# Mutating a minibinder against the ribonuclease P protein

The starting design is a 64-residue minibinder with three helices, and modelling cannot settle where it sits on its target, the ribonuclease P protein component from Alphaproteobacteria. Every structure and effect here is predicted, and none rests on a binding measurement.

Target sequence: MRRRRIDTLKRRAEFLATRNGARWATPFFALEAIKRGPEATEGARFGFTVSKKVGGAVERNRIKRRLKEAVAQVQASAARAGFDYVLIARRPALDATFDALVAELAKAIGRVNTQKPGRQNRKPAAKGKAP

Starting design: SEDDEMDEQLYILKVYADMGMVKEAVETYLQVKKDMKSMKNKELWDEFLKLEKKVKKLYIKSLQ

Computed backbone of the complex, before any changes:
Amino acid sequence: MRRRRIDTLKRRAEFLATRNGARWATPFFALEAIKRGPEATEGARFGFTVSKKVGGAVERNRIKRRLKEAVAQVQASAARAGFDYVLIARRPALDATFDALVAELAKAIGRVNTQKPGRQNRKPAAKGKAP
Amino acid sequence: SEDDEMDEQLYILKVYADMGMVKEAVETYLQVKKDMKSMKNKELWDEFLKLEKKVKKLYIKSLQ
């Protein structure tokens, strides 16, 4: 019930800021995360974006809704206060089961929460984990 | 706006390219290139050119 309320990112600048944070890819989405600032104490916020090549507006909105629902289920146990998270959907999210989205999201949040801020140049992140 | 929508797509393209997700990067790049017919916003065009270079390198490497 109450876990379905999530704070969302609303401005493009907030989405862009996560580019300098931690990243992790799943088969269904890429996840980026950053601490808003050293004194940020408010709850986690989430951004959702989908490339136009994934589908038409109806499909893209459905993916966003499913990802928002997955976040609502896991954020209390997985997300950290003061962090912004951005989910960038991939095409397989169109047909993923909800349980698969939830499992991968929980894992992805755990991974990005433990990475150091300002993570430096790595080889292409394909290593992050495809199932 | 159209500029905001394009900026969102360039953001997504950058994420795909930075993460080495070649298929998604190439597909998004082709869509963005198609939509970049106007050159009204120099900042968006400059970002696109940087990403084009990166995606082409990534694609060529993936053929090896």

Each design adds mutations to the best binder so far, the baseline. Target residues are identified as such; all others belong to the binder.

1. D7E lengthens an acid on helix 1, and M39I changes a loop residue; neither original has a reliable partner. The predicted interaction keeps about the strength of the baseline, which stays in place. E7 forms a salt bridge with target R12, while I39 makes no lasting contact. Evidently that bridge is not enough in this setting.

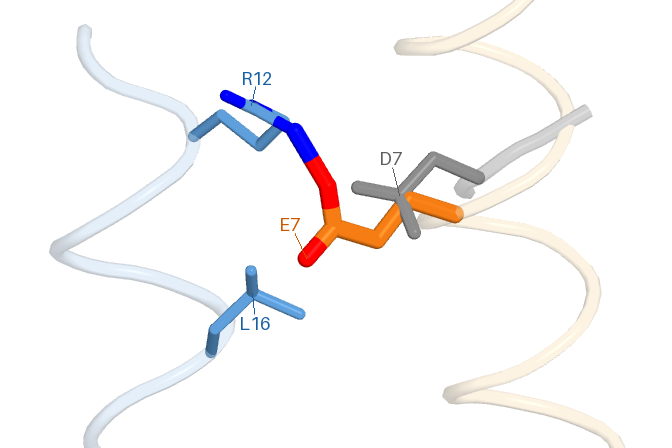
D7E near target R12 and L16, with the old side chain gray, the new one orange and target residues blue. In every panel, a dashed line is a polar contact in that particular model; the discussion ignores those that don't recur across predictions.

2. Y11D trades a ring for an acid, and D18K reverses a charge, both on helix 1 of the unplaced starting design. Under these mutations, predicted affinity goes down. The variant has no settled position either, so no contacts explain the loss.

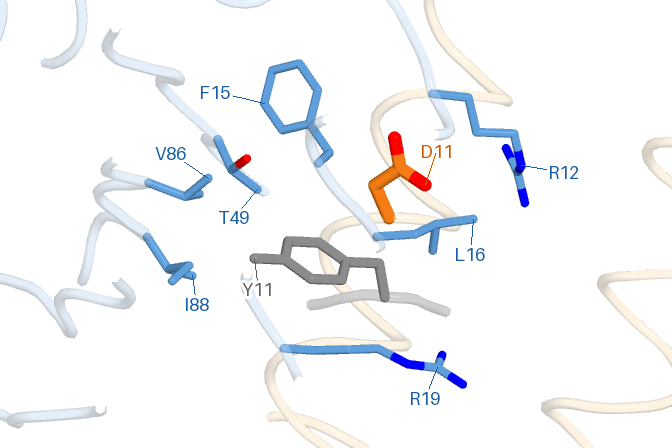
Y11D among target L16, R19, T49, V86 and I88.

3. M21W enlarges a side chain in the loop after helix 1, and E24D shortens an acid on helix 2, again with no earlier contacts to compare. Owing to the pair, the modelled complex strengthens greatly, and this becomes the baseline. W21 lies against target A25, A30 and R90, while D24 forms salt bridges with target K53 and R90. A nonpolar patch beside paired charges plausibly anchors the binder, though the two contributions cannot be separated.

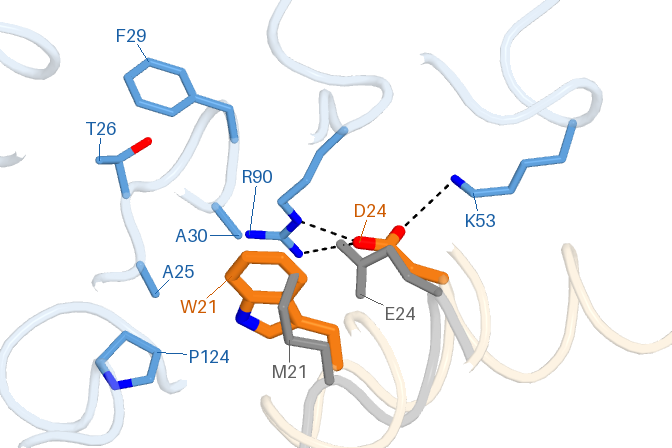
M21W and E24D beside target A25, A30, K53 and R90.

4. Y11L, Y16Q and D18T all alter helix 1. Y11 touches target R19, T49, V86 and I88 and hydrogen-bonds to target E32. Y16 meets target S51, K53 and the A89 backbone, and D18 pairs with target R23. In the predictions, this binder falls far short of the baseline. It loses its defined placement, probably because two rings, their hydrogen bonds and a salt bridge disappear together.

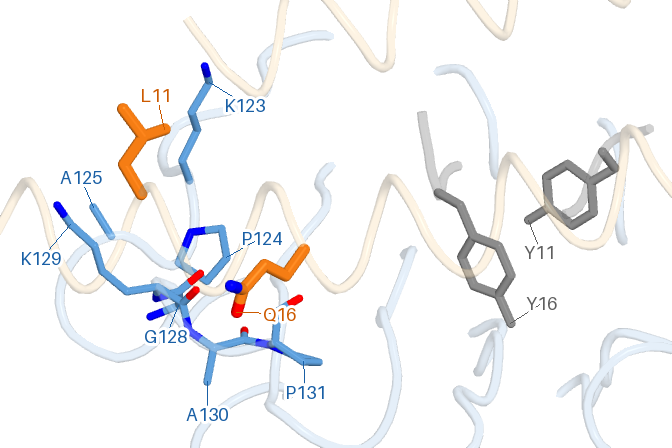
Y11L and Y16Q laid onto the earlier pose, with target K123, P124, A125 and K129 drawn.

5. D7E and D18E each add a methylene to an acid, the first paired with target R12 and the second with target R23. The computed interaction gains a great deal of strength over the baseline, and both mutations carry forward. E7 now bridges target R12 and R19, E18 keeps its partner, and Y11 and V15 also reach target R23. Longer acids may meet the arginines more comfortably, outweighing lost contacts with target T49 and K52.

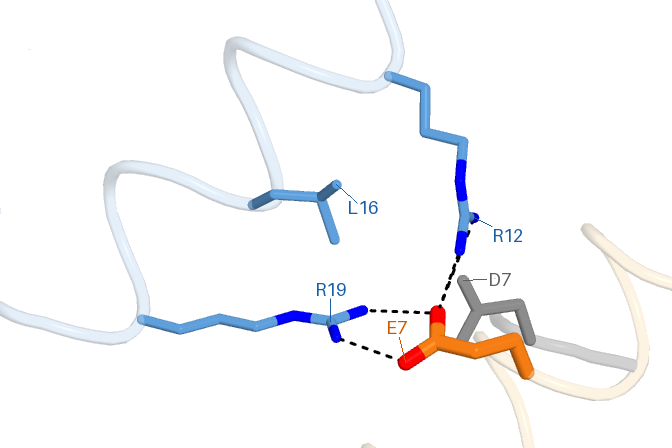
D7E with target R12, L16 and R19.

6. Y16F removes the hydroxyl from a ring that hydrogen-bonds to the target A89 backbone, and E18D shortens the acid facing target R23. Under these changes, expected affinity drops. F16 rests on target I88 and R90 without the hydrogen bond. D18 keeps its bridge, but Y11 loses target R23 and E7 loses target R19. Either mutation could be responsible.

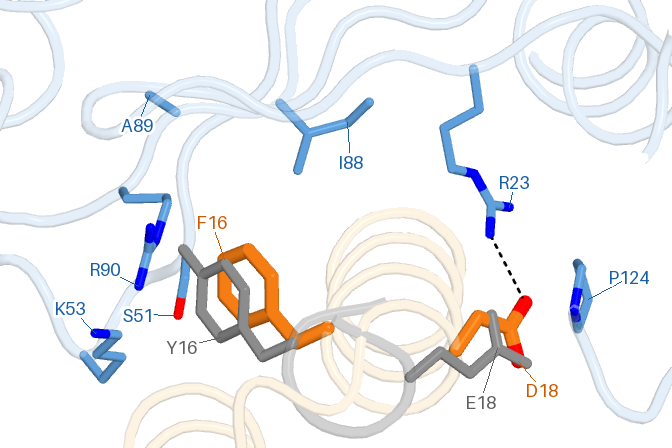
Y16F and E18D near target R23, I88, A89 and R90.

7. Y11N and Y16R replace both tyrosines of helix 1. Y11 hydrogen-bonds to target R23 and E32, while Y16 lies along target S51, K53 and R90. With both replaced, the predicted complex weakens sharply. No reliable placement survives, suggesting that a small amide and a flexible cation cannot stand in for the rings on this basic surface.

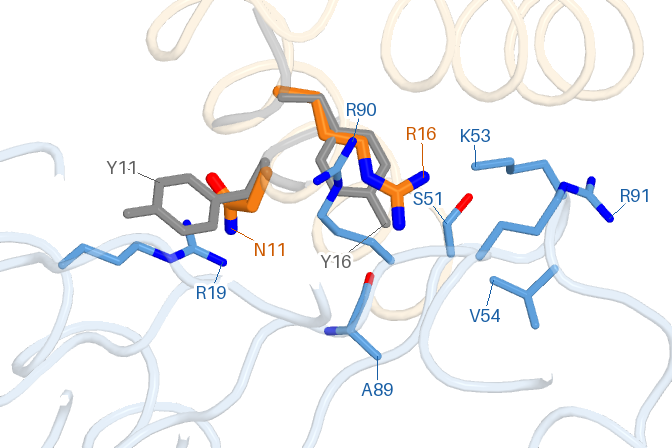
Y11N and Y16R laid onto the earlier pose, near target R19, S51, K53 and R90.

8. Y16F comes with W21M and K34E. Y16 holds the target A89 backbone, W21 covers target A25, F29, A30 and R90, and K34 on helix 2 has no steady partner. As modelled, the binder outperforms the baseline and replaces it. It shifts, setting F16 against target I88 and R90 and M21 against target A25 and R90. E8 gains target L9 and T49, and Y11 gains target L16, although D4 and E7 lose their bridges to target R12. E34 makes no steady contact but may suit the target's positive charge. The credit cannot be divided, yet neither the tryptophan nor the Y16 hydroxyl is indispensable.

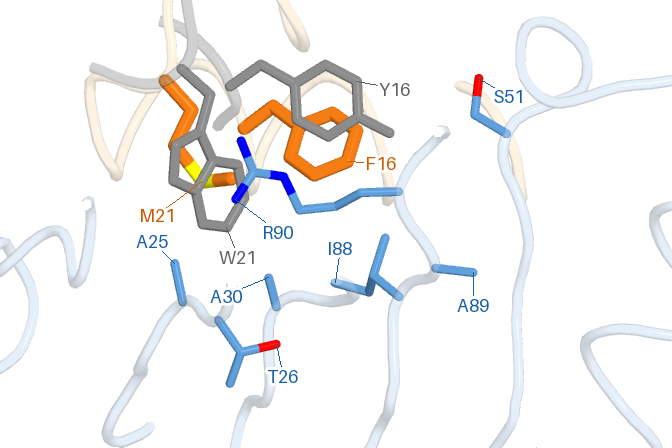
Y16F and W21M against target A25, A30, I88 and R90.

9. E18D and E27D shorten two acids. E18 hydrogen-bonds to target N20 and pairs with target R23, while E27 on helix 2 touches target K53. The predicted interaction loses much of its strength against the baseline. The binder shifts, and D27 keeps its contact, but D18 only grazes target R23. Lost reach at position 18 is the likely cause, consistent with designs 5 and 6.

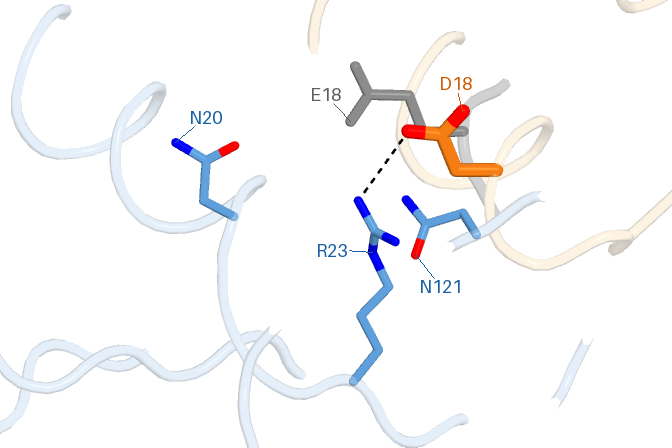
E18D beside target N20 and R23.

10. Q9N shortens a helix 1 amide that hydrogen-bonds to the backbone of target V50 and K52, and M21V trims the loop residue lying on target A25 and R90. Under the pair, computed affinity goes down. In a shifted pose, N9 bonds to target S51 instead, and V21 keeps only target R90. Both side chains seem too short for their former contacts.

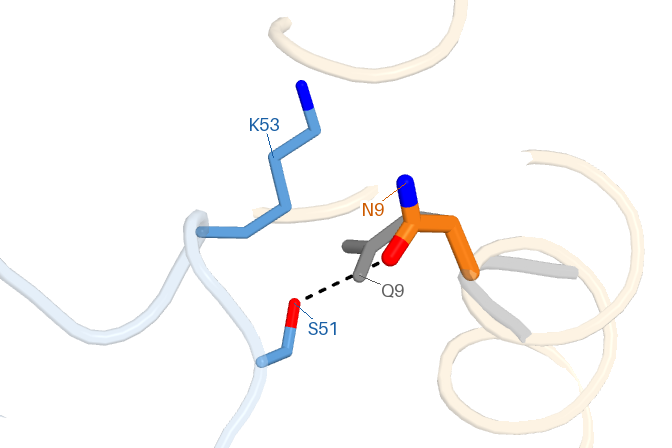
Q9N near target S51 and K53, with the old binder laid onto the new pose.

11. E7D, I12L and E47D are chemically conservative. E7 touches target A13, I12 nestles among target T49, V50, S51 and I88, and E47 on helix 3 has no regular partner. Owing to these mutations, the modelled complex weakens greatly. L12 keeps the same neighbours and D7 pairs with target R12, but the binder shifts and Y11 leaves target T49 and V86. Leucine's different branching may reseat the helix, though nothing isolates it.

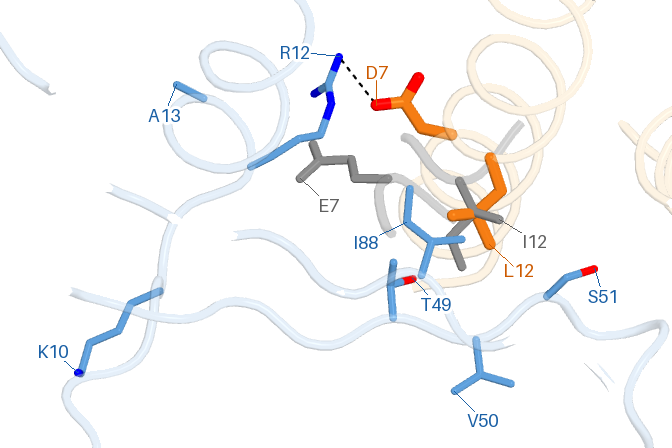
I12L and E7D with target R12, A13, T49, V50, S51 and I88.

12. Y11E and K14W change neighbouring turns of helix 1. Y11 sits among target L16, T49, V86 and I88, bonded to target E32. K14 bonds to target N20, close to the like charge of target R23. The binder is predicted to underperform the baseline. It docks differently, with both new residues on target R12 and W14 also on target L16. A carboxylate probably suits the tyrosine's largely nonpolar site poorly.

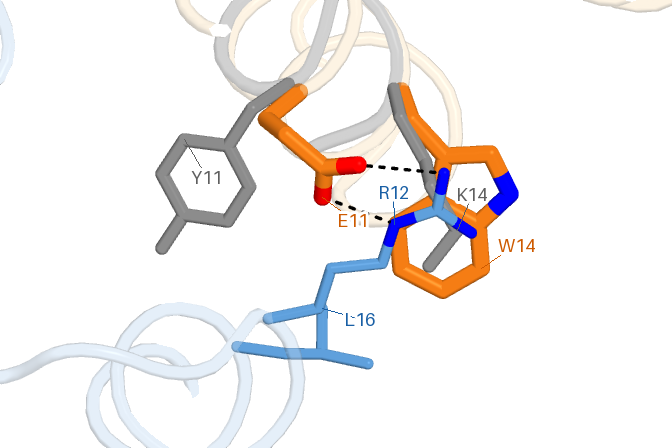
Y11E and K14W near target R12 and L16, with the old binder laid onto the new pose.

13. M6I, Y11F and K14Q come together on helix 1. M6 has no persistent contact, while Y11 and K14 hydrogen-bond to target E32 and N20 respectively. The computed interaction is far weaker than the baseline's. The binder shifts, F11 touches target F15, L16, R19, T49 and V86, and Q14 bonds to target R19. The ring still finds company, so the lost hydrogen bonds may matter for positioning the helix.

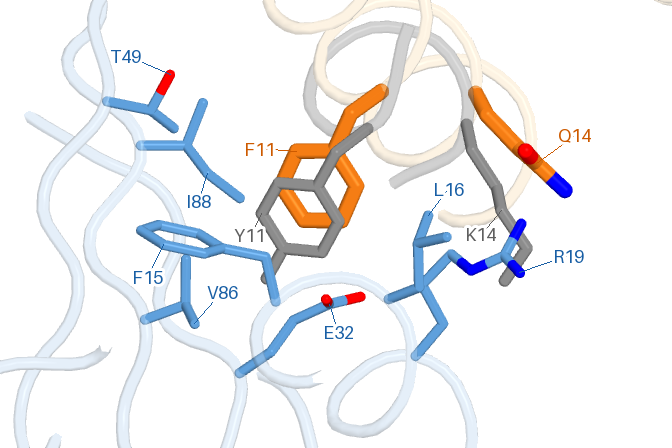
Y11F and K14Q among target F15, L16, R19 and E32.

14. D3T, Y11L and K14Q change an uninvolved acid near the N-terminus and the same partners of target E32 and N20. Under this combination, predicted affinity falls steeply. L11 reaches only target F15 and L16, Q14 again bonds to target R19, and E8 loses target L9 and T49. Hydrophobicity alone seems insufficient at position 11, although K14Q could contribute both here and in design 13.

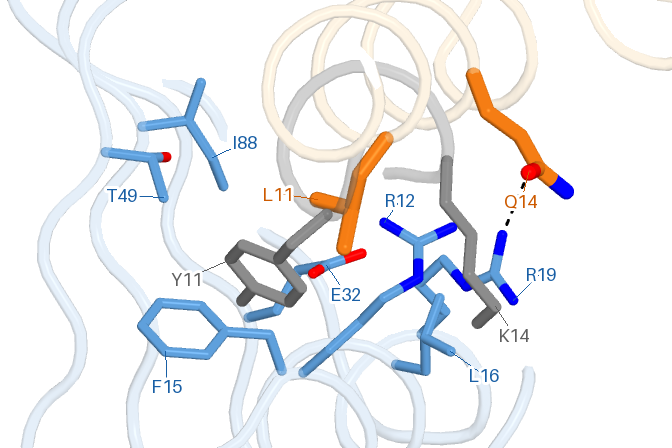
Y11L and K14Q with target F15, L16, R19 and T49.

15. D4L and D35N each remove a negative charge. D4 on helix 1 just brushes target K10, whereas D35 on helix 2 forms a salt bridge with target K52. With these mutations, the modelled complex weakens greatly. The binder adopts another pose, with L4 hardly reaching target R119 and N35 lacking a steady partner. The missing bridge and reduced attraction to a basic target are both plausible causes.

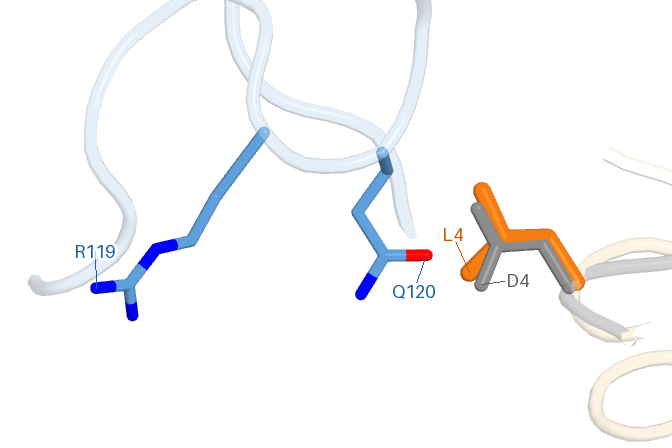
D4L near target R119 and Q120, with the old binder laid onto the new pose.

16. E7D and E8P alter adjacent acids. E7 touches target A13, and E8 leans on target L9 and hydrogen-bonds to target T49. By prediction, the binder does far worse than the baseline. It no longer has a definite position. Proline is the likelier culprit, since it removes the carboxylate and lacks the backbone NH that a helix uses.

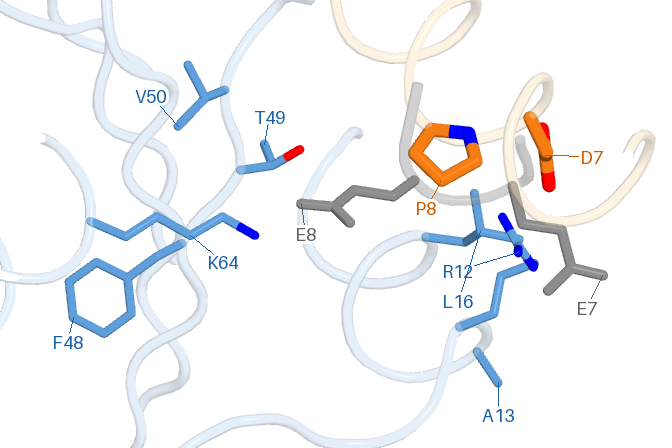
E8P and E7D near target R12, A13, T49 and V50.

17. E7R, Y11N and K14L replace the residues that meet target A13, the patch around target E32, and target N20, respectively. The predicted interaction loses strength against the baseline. The binder sits differently, with N11 and L14 both at target R12 and R7 without a stable contact. As in design 12, losing the ring may release helix 1 from its site.

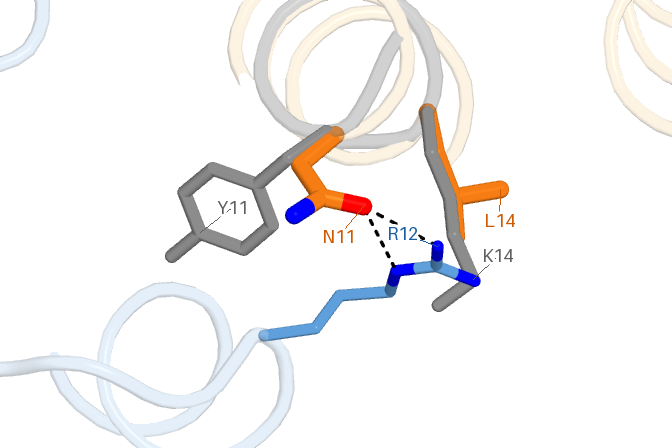
Y11N and K14L beside target R12, with the old binder laid onto the new pose.

18. Q9Y and V15F add rings to helix 1, where Q9 grips the backbone of target V50 and K52 and V15 touches target R23 and I88. Under these mutations, expected affinity drops sharply. Y9 rests on target S51 and K53 without the backbone bonds. F15 adds target A30 and E32, but the binder shifts, E8 loses target L9 and T49, and Y11 loses target L16. The extra bulk probably displaces more useful contacts than it supplies.

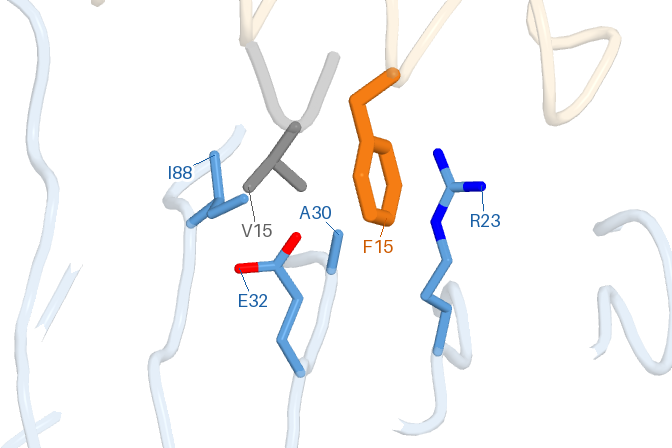
V15F among target R23, A30, E32 and I88.

The best overall is design 8, which has a confidently modelled interface and is predicted to bind far better than the start. It carries D7E, Y16F, D18E, E24D and K34E, with position 21 back at methionine.

Final design: SEDDEMEEQLYILKVFAEMGMVKDAVETYLQVKEDMKSMKNKELWDEFLKLEKKVKKLYIKSLQ

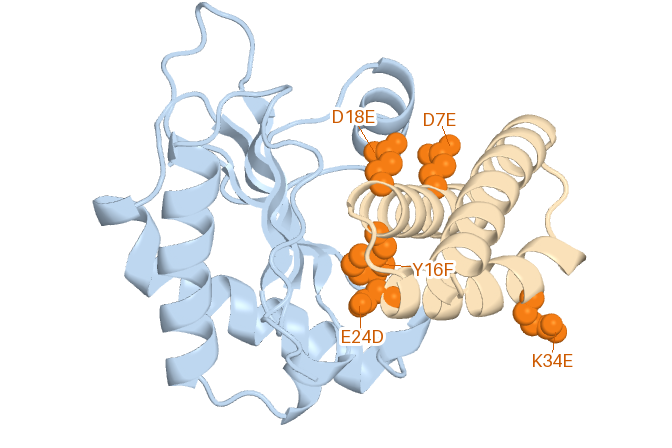
The final complex, with the target pale blue, the binder pale orange and side chains that differ from the start as orange spheres.

Against this target, the predictions favor a helix with a nonpolar centre and polar edges. Y11, I12, V15 and F16 gather around target I88, and M19 and M21 extend the patch to target A25. Position 11 appears to want tyrosine, whose ring covers nonpolar surface while its hydroxyl reaches target E32. Isoleucine is favored at 12, compact valine at 15, an aromatic ring at 16, and methionine or tryptophan at 21.

At the edges, the predictions favor reach and negative charge: glutamate at 8 for target T49, glutamine at 9 for the backbone of target V50 and K52, and glutamate at 18 for target N20 and R23, with K14 also bonding to target N20. Helix 2 offers D24, E27 and D35 to target R90, K53 and K52 respectively, supported by T28 and Q31.

The changes to avoid, on these predictions, are replacing Y11, shortening positions 9 or 18, crowding 9 and 15 with rings, putting proline within helix 1, and stripping away acids. Because every design changes several residues at once, each of these single-position preferences remains an inference.